The binder covers a patch of GDP-mannose pyrophosphatase from Bacteroidota where a helix lies beside the edge of a β-sheet. Nonpolar side chains and exposed backbone make up the middle of the patch, and charged residues line its rim.

Target sequence: MHWKVLNSEYLFNEPWLTIRKEKCELPDGRIMPAYYTLEYPNWVSAFALTKEGEVVMVKQYRHGLGVVSTELPGGVVDKGETPERAIARELMEETGYTFESFEFIGKLCANPATSNNYMHMFIAREGIKVDKQKLDDTEDIEVVIYSIEEVKQLIRENKIVQALHSASIFYALERLGILKY

Starting sequence of the 92-residue minibinder: EREVMLESLREGVRKLKSKGFLDPSDDEDELVSLIEDAMNNGKGSLVYSTESEDYDGDLFDFTTPSGKKILLFVAYNKKTHNVMLGALPLEQ

In silico complex, binder last:
């Protein structure tokens, strides 16, 4: 049952912090005087397999948790860009790999109560390295190659702290027939 | 050099057709010609490009003769002259 937006305003509208406040009418006519939403661009990620059958991952510092996080490669869908174009571009930019095929495997929202975005999840297959990953003077991303068994061990040891990337790994391993119910 | 590249393009086209990324009814020679033209001219379709000592890696918005829209990866090996093609369909 959808709510009716009666009023909407932006409390913050910065490049990396966008918050709106809305007054809403519930289906039965009651008023929600303030509901707060965080706005994000959509995201993409890929479970990216090389021709050798290994998984391309990245390590980055994530200041919110204050940790170096082991994650799937991916990024932000730019304005006017489709998720498909974004994942193809992000994989080449971040890892220096290109792939023979991509398969969309789902999309998830981290917190639909407060956020308005999806992460689109892909499997990329038959990857070859076409660039030594030219250094970007604004990003410090380390590319790390794991076997599928090593990725499974990272999950068992709770070493993948990004919730959507953990979900993407399970989706991918099930789709690949490696994990069964 | 060019003959090696063209043969490799034909094999890549056939592979993409067998995987369902290209329509089997599209003419192989026409597809190869269009992809070579995109590689050489890059006009209007190039989405992203990178290069290294050994490779040129290009990503194109590509429309097939039958009108199918895909993202086309072209990895050209500058030493062997082989090409690897990859695709991501835009129509789901």
């Amino acid at each position: 049952m959808h709510w009716k937006v009666l009023n909407s305003e932006y409390l913050f509208n910065e490049p990396w912090l966008t918050i709106r406040k809305e007054k809403c009418e519930l289906p039965d006519g009651r008023i929600m005087p303030a509901y707060y939403t965080l706005e994000y661009p959509n995201w993409v990620s890929a479970f990216a397999l090389t021709k050798e059958g290994e998984v391309v991952m990245v390590k980055q510092y994530r200041h919110g948790l204050g940790v170096v996080s082991t994650e799937l490669p991916g990024g932000v869908v730019d304005k006017g860009e489709t998720p498909e174009r974004a994942i193809a571009r992000e994989l080449m930019e971040e890892t220096g790999y290109t792939f023979e095929s991509f398969e969309f495997i789902g999309k998830l929202c981290a917190n639909p109560a407060t956020s308005n975005n999806y992460m689109h999840m892909f499997i990329a297959r038959e990857g070859i390295k076409v660039d030594k990953q030219k250094l970007d003077d604004t990003e410090d991303i380390e590319v790390v190659i794991y076997s599928i068994e090593e990725v499974k061990q990272l999950i068992r040891e709770n070493k993948i702290v990004q919730a959507l990337h953990s979900a993407s790994i399970f989706y991918a391993l099930e789709r690949l027939g490696i994990l069964k119910y | 050099e060019r003959e090696v590249m063209l043969e490799s393009l034909r094999e890549g086209v056939r592979k993409l057709k067998s995987k369902g990324f290209l329509d089997p009814s599209d003419d192989e020679d026409e597809l190869v010609s269009l992809i070579e033209d995109a590689m050489n001219n890059g006009k209007g379709s190039l989405v992203y490009s990178t290069e290294s000592e050994d490779y040129d890696g290009d990503l194109f918005d590509f429309t097939t003769p039958s009108g199918k829209k895909i993202l086309l990866f072209v990895a050209y090996n500058k030493k062997t002259h082989n090409v690897m093609l990859g695709a991501l369909p835009l129509e789901q």

All structures and binding outcomes here are computed, not measured.

The target's helix presents E84, R85, A88, R89, M92 and E93. Its strands supply T98 through F102 and I128, and a loop adds V130 and D131. The binder meets this surface mainly with four strands and a helix. Each mutant is built on the running best, initially the starting design, and compared with it.

The first mutant combines F73S and G86K. With both installed, the binder is predicted to be inferior. Binder F73, on strand 3, rests against target A88, M92, T98 and F102, while G86, on strand 4, only grazes target F99 and E100. The mutant cannot be placed reliably on the target, so its contacts are unknown. Losing the ring could be costly, as could forcing a long, charged lysine into a glycine's space, and this pair does not separate the two. Neither substitution is kept.

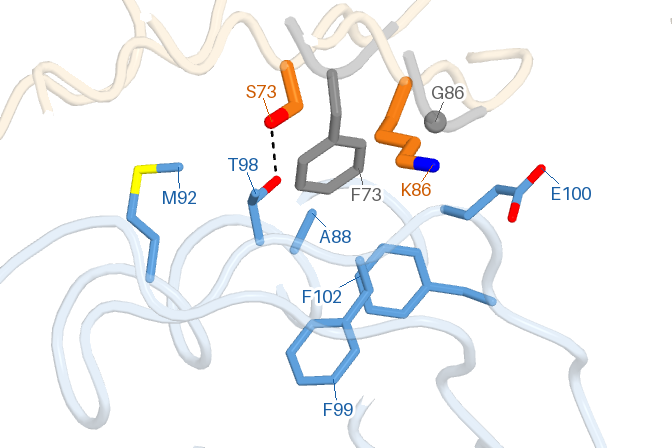
F73S and G86K, with old side chains in gray, new ones in orange, and target A88, M92, T98, F99, E100 and F102 in blue. These views use one predicted model apiece and draw its polar contacts as dashes; the discussion ignores those that don't recur across predictions.

Against the target, the F21L variant is predicted to perform better than the running best. This binder loop residue lies against target S101 as either phenylalanine or leucine. The difference appears nearby, where K15, L16 and K19 of the binder's helix now pack against target E100. The smaller side chain plausibly lets the helix settle closer to that glutamate. F21L is carried forward.

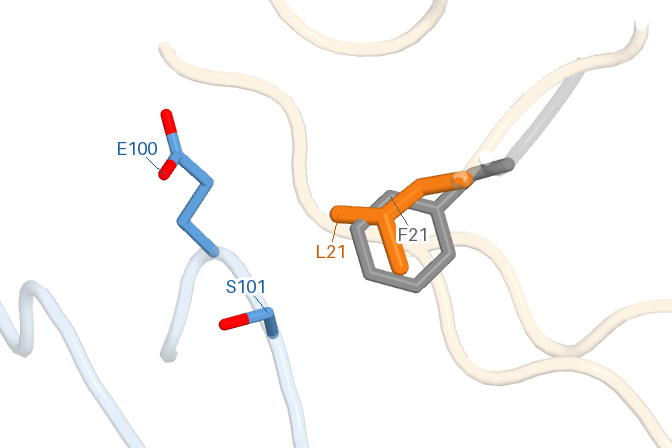
F21L beside target E100 and S101.

L85F is expected to weaken binding greatly. Binder L85, on strand 4, has only a glancing contact with target E100, and the mutant yields no dependable model of the complex. Side chains alternate between the faces of a strand, so this one may point mostly into the binder, where a larger ring could disturb the sheet. The contacts cannot confirm this. Leucine stays.

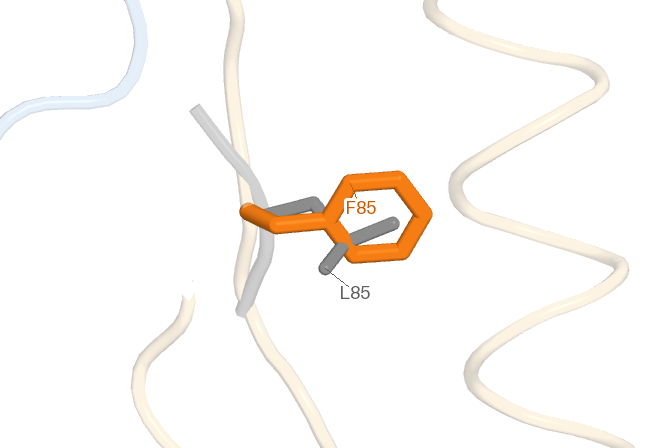
L85F, with no target residue near enough to be drawn.

Relative to the running best, M84F is likely beneficial for binding the target. On binder strand 4, methionine and phenylalanine touch the same target residues: T98, F99, E100 and I128. Binder L90 also gains a contact with target E84. With the partners of position 84 unchanged, a reasonable inference is that a broad, rigid ring fits them better than a flexible chain does. M84F joins F21L in the running best.

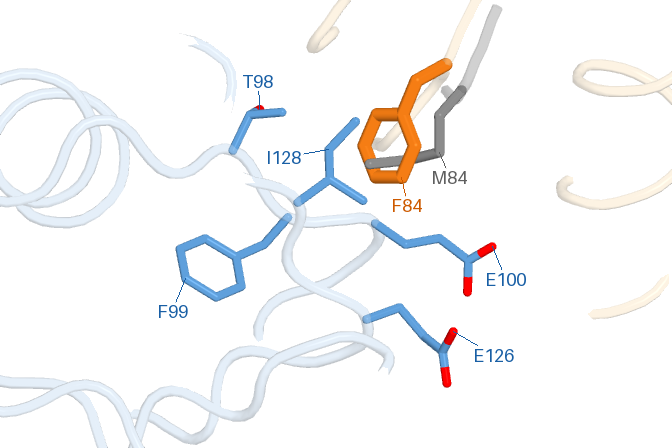
M84F among target T98, F99, E100, E126 and I128.

L90G, compared with the running best, is predicted to reduce affinity. Binder L90 sits in the loop after strand 4 and leans on target E84, whereas glycine makes no lasting contact. Even a charged residue such as glutamate has a hydrocarbon stem for a leucine to pack against. Losing that packing, loosening the loop, or both may account for the result. L90 is retained.

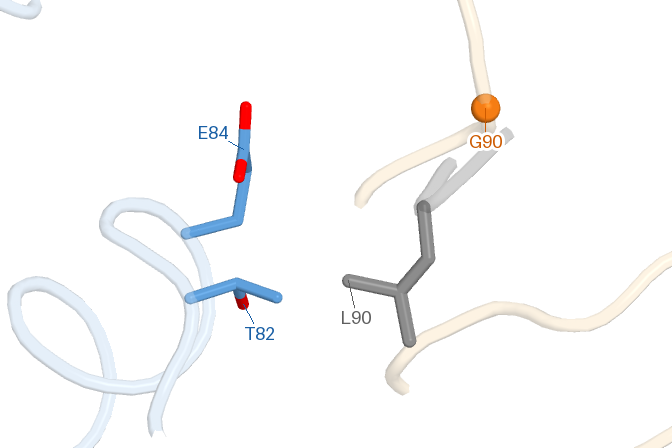
L90G near target T82 and E84.

The next mutant pairs S52Q with L71F. The computed verdict is a large loss. Binder S52, in a loop, hydrogen-bonds to the backbone of target V130 and touches D131, and glutamine keeps only the D131 contact. On binder strand 3, L71 lies against target E84 and R85, while phenylalanine shifts to R85 and A88. Binder A75 gains contact with target V130, and binder L90 leaves target E84. The missing hydrogen bond is a plausible cause, but the bulkier ring may contribute too. Both substitutions are dropped.

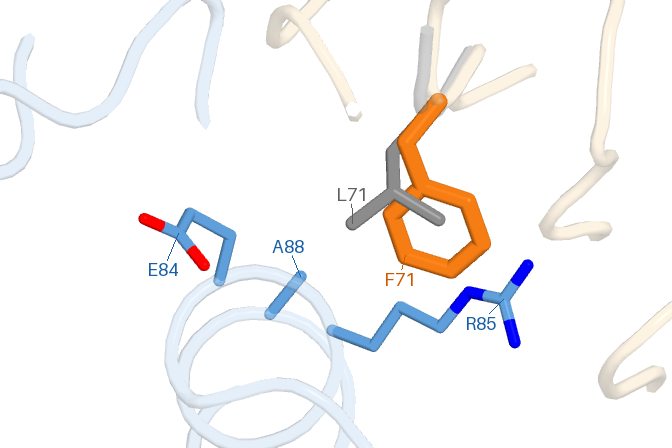
L71F with target E84, R85 and A88.

With A75V and L88F installed, the design is modelled as a far inferior binder. On binder strand 3, A75 hardly reaches target T98 and V130, and valine packs against both. On strand 4, phenylalanine keeps the contacts of L88 with target E84 and F102 and adds F122. Binder L21 also picks up target E100. These added contacts do not explain the outcome, although one or both larger side chains may crowd the interface. Touching more of the target need not mean fitting it better, and the pair is set aside.

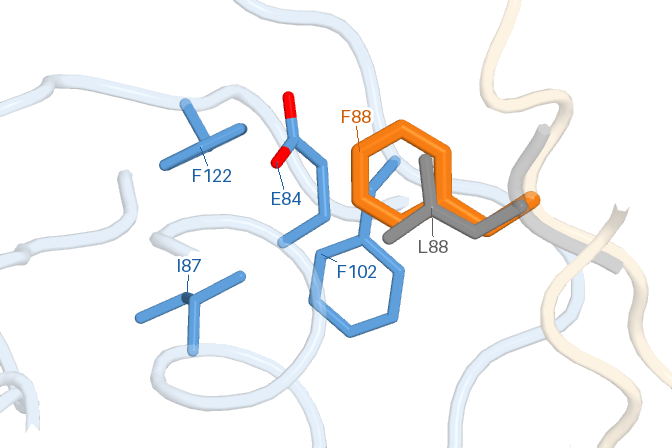
L88F with target E84, I87, F102 and F122.

The K19R variant performs worse than the running best in the predictions. From the binder's helix, lysine and arginine both pack against target E100 and form a salt bridge with it. Elsewhere, binder L71 and L90 lose contact with target E84. Accommodating arginine's broader tip may shift the binder enough to loosen that other edge, even though the charge is conserved. K19 remains.

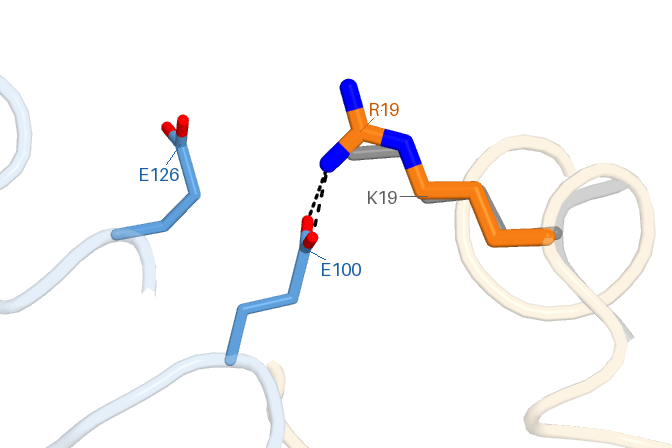
K19R near target E100 and E126.

S52H is expected to weaken binding sharply. The binder's serine hydrogen-bonds to the backbone of target V130 and sits against D131, but with histidine no trustworthy bound arrangement emerges. A small hydroxyl can approach a backbone closely, and an imidazole ring probably cannot reproduce that geometry here. This agrees with the loss of the same bond in the mutant containing S52Q. Serine is kept.

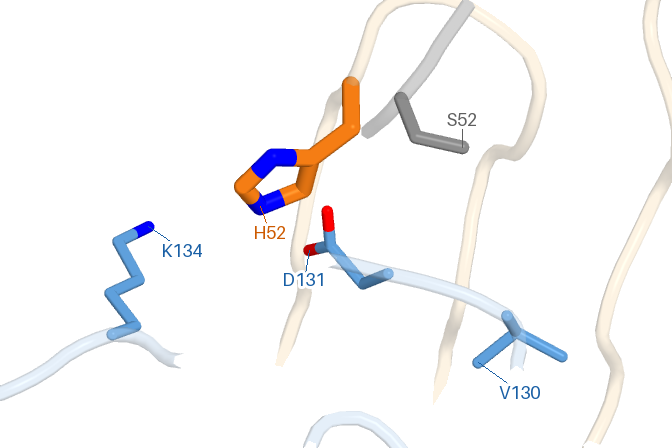
S52H beside target V130, D131 and K134.

L16H is likely detrimental to binding, relative to the running best. Both side chains reach from the binder's helix to target E100. Meanwhile, binder T50 trades its packing against target D131 for M92. These contacts offer no clear explanation, though the more polar histidine may be less suited to holding the helix against the rest of the binder. The running best is unchanged.

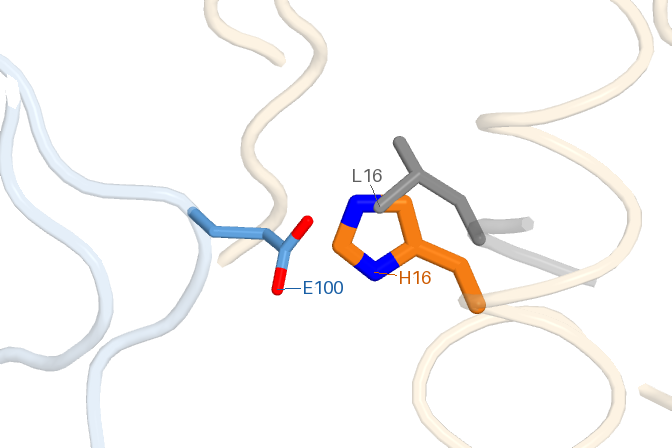
L16H next to target E100.

Compared with the running best, F73N is predicted to enhance affinity. At this stage binder F73 packs against target A88 and F102. Asparagine gives up that packing and hydrogen-bonds to the backbone of target F99. Binder L59 gains contact with target M92, while binder L71 and L90 lose contact with target E84. A sheet edge exposes backbone groups that a phenyl ring cannot satisfy, and supplying an amide partner appears to outweigh the lost packing. F73N is carried forward. The ring is evidently dispensable, although that does not show that the shorter serine of the first mutant could take its place.

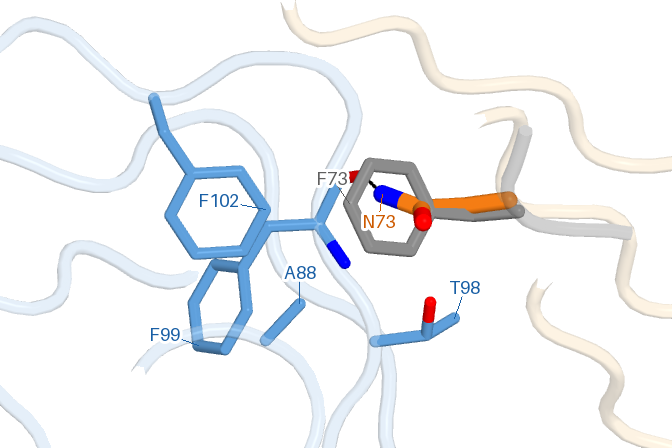
F73N with target A88, T98, F99 and F102.

For G86H, the predicted verdict is a large loss. Binder G86 skims target F99 and E100, and the histidine mutant has no reliable placement. The neighboring binder residue, A87, makes a backbone-to-backbone hydrogen bond with target E100, so the two chains run close together here. A bulky side chain may push them apart, which would also fit the earlier mutant containing G86K. Glycine stays.

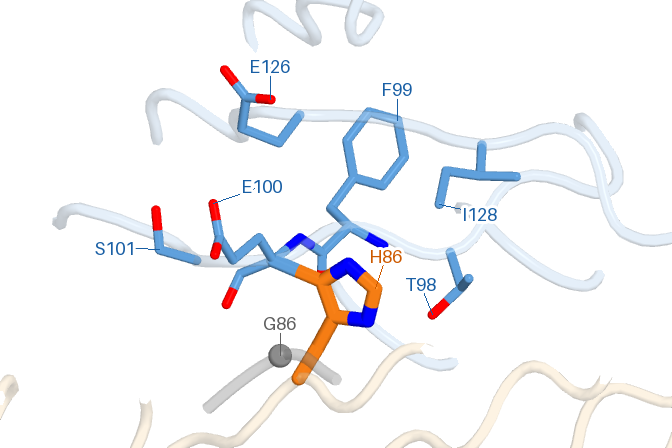
G86H with target T98, F99, E100, S101, E126 and I128.

With E51S and L59I installed, the binder is expected to prove superior. On binder strand 1, E51 brushes target D131 and K134, and serine brushes only D131. On strand 2, isoleucine covers target A88 and M92 just as leucine does. Removing a negative charge near D131 may ease repulsion, and β-branched isoleucine generally suits a strand. The contacts change too little to tell which substitution matters, and both enter the running best.

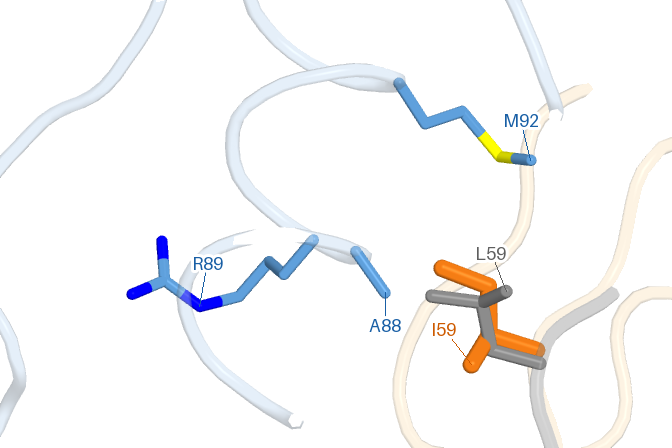
L59I with target A88, R89 and M92.

Against the target, the L88K variant is predicted to perform on par with the running best. Lysine preserves the binder leucine's packing against target E84 and F102, presumably through its hydrocarbon stem, and adds a hydrogen bond to the backbone of F102. The cost of drawing a charged group partly out of water may cancel the value of that bond. With no clear advantage to lysine, L88 is retained.

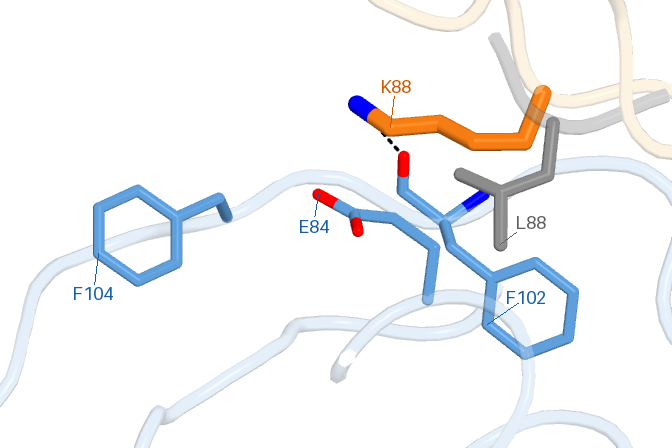
L88K near target E84, F102 and F104.

F84R is expected to weaken binding. The binder's phenylalanine spans target T98, F99, E100 and I128. Arginine keeps only I128 of these and forms a hydrogen bond to the backbone of target E126, while binder K15 gains packing against target E100. The new contacts apparently do not repay the loss of broad coverage. Of methionine, phenylalanine and arginine, the predictions favor the ring, which stays.

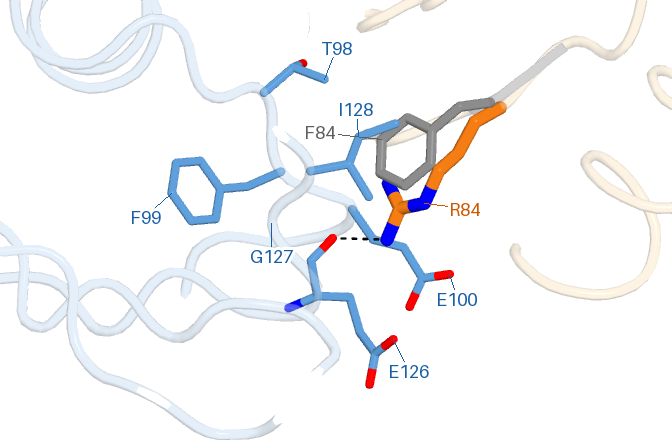
F84R among target T98, F99, E100, E126, G127 and I128.

Relative to the running best, P89R is likely neutral for binding. Proline, at the end of binder strand 4, has no persistent contact with the target, and arginine only just reaches target E84. Opposite charges probably contribute little when they meet so loosely in water. The substitution is not adopted.

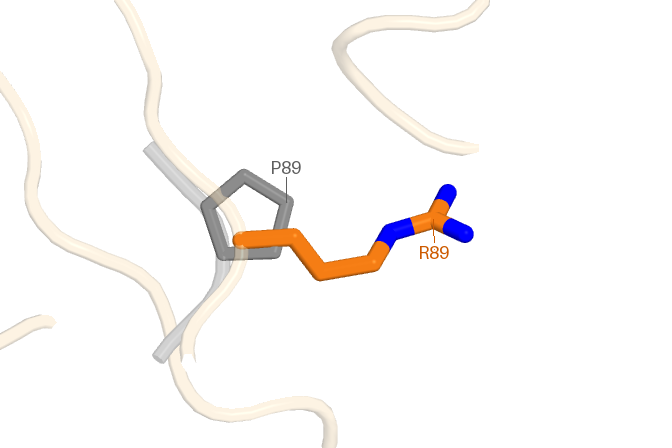
P89R, with no target residue close enough to appear.

The combination of L71W and Q92K is predicted to reduce affinity compared with the running best. Binder L71 touches target E84 and R85 in this comparison, but tryptophan touches only R85. Binder V47, Y48 and I59 also lose their respective contacts with target R85, R89 and M92. Position 92, at the binder's C-terminus, has no stable target contact as either glutamine or lysine. The pattern suggests that the large indole lifts the sheet away from the target's helix, though neither substitution is tested alone. Both are discarded.

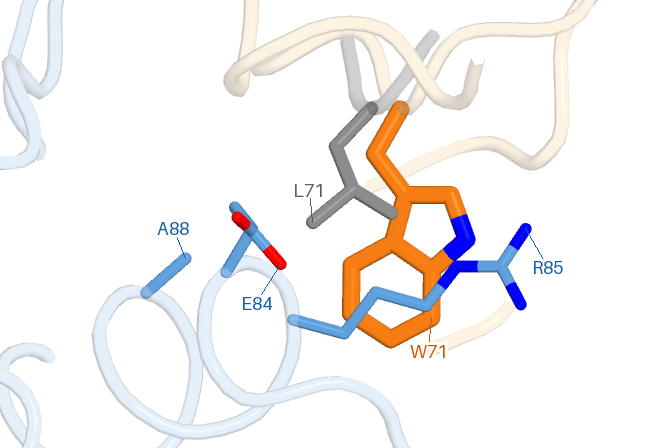
L71W beside target E84, R85 and A88.

For Q92W, the computed verdict is neutral. Unlike glutamine, tryptophan at the binder's terminus lies against target E84 and F104, while binder V47 loses contact with target R85. The two changes may offset each other, or pinning down a mobile chain end may cost about as much as the packing returns. Q92 stays.

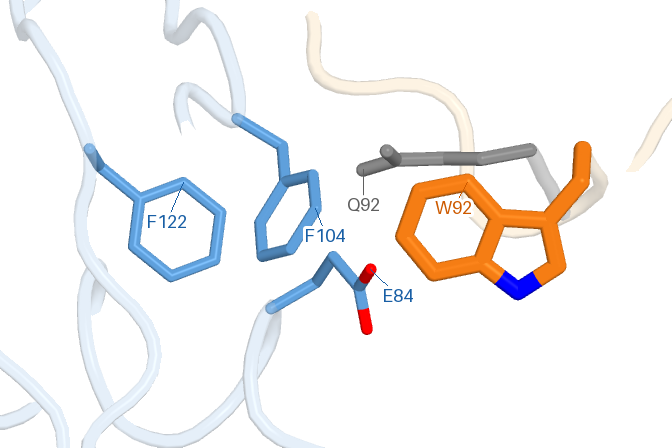
Q92W with target E84, F104 and F122.

The best design overall carries F21L, E51S, L59I, F73N and M84F. It is predicted to bind far better than the starting design, and its interface is modelled with confidence.

Final sequence: EREVMLESLREGVRKLKSKGLLDPSDDEDELVSLIEDAMNNGKGSLVYSTSSEDYDGDIFDFTTPSGKKILLNVAYNKKTHNVFLGALPLEQ

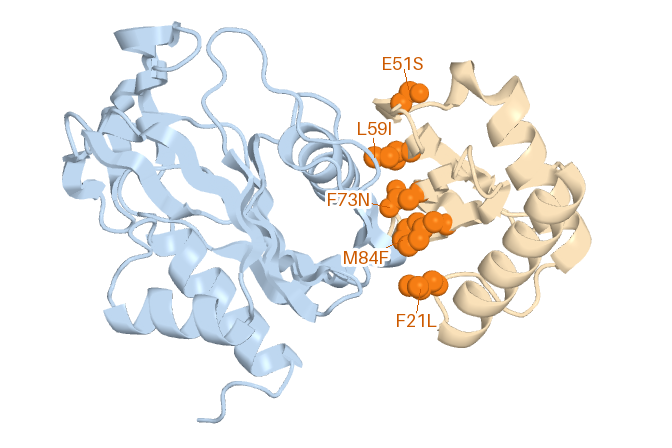
The whole final complex, with the target in pale blue, the binder in pale orange and the side chains that differ from the start as orange spheres.

Along this target's sheet edge, the predictions favor a binder that combines close packing with hydrogen bonds to exposed backbone. Binder A87 pairs with the backbone of target E100, and the amide of N73 engages that of target F99. An aromatic ring at binder position 84 covers target T98, F99, E100 and I128, while glycine at 86 appears to allow a close approach. Binder K15 and K19 form salt bridges with target E100, supported by leucines at binder positions 16 and 21.

Over the target's helix, the favored design uses medium-sized aliphatic side chains: binder I59 on target A88 and M92, V47 and L71 on target R85, and L88 on target E84 and nearby F102, where lysine does about as well. Binder L71 and L90 also touch target E84 in the final model, although those contacts come and go across the series. Binder Y48 covers target R89, M92 and E93, and binder D61 pairs with target R85. At the target's loop, the small hydroxyls of binder T50 and S52 bond to D131 and the V130 backbone, respectively, and binder Y55 lies on target I128 and V130. Several of these binder residues, including both tyrosines, T50 and D61, are never varied, so their roles rest on modelled contacts alone.

The predictions argue against bulky replacements at binder positions 52, 85 and 86, arginine at 19 or 84, histidine at 16, and removing the side chain at 90. Aromatic rings at 71 and 88 are also suspect, though they appear only in paired substitutions, and the single changes at 89 and 92 offer no predicted gain. Overall, the models favor side chains sized to the available space, with compact polar groups where the target's backbone offers a partner.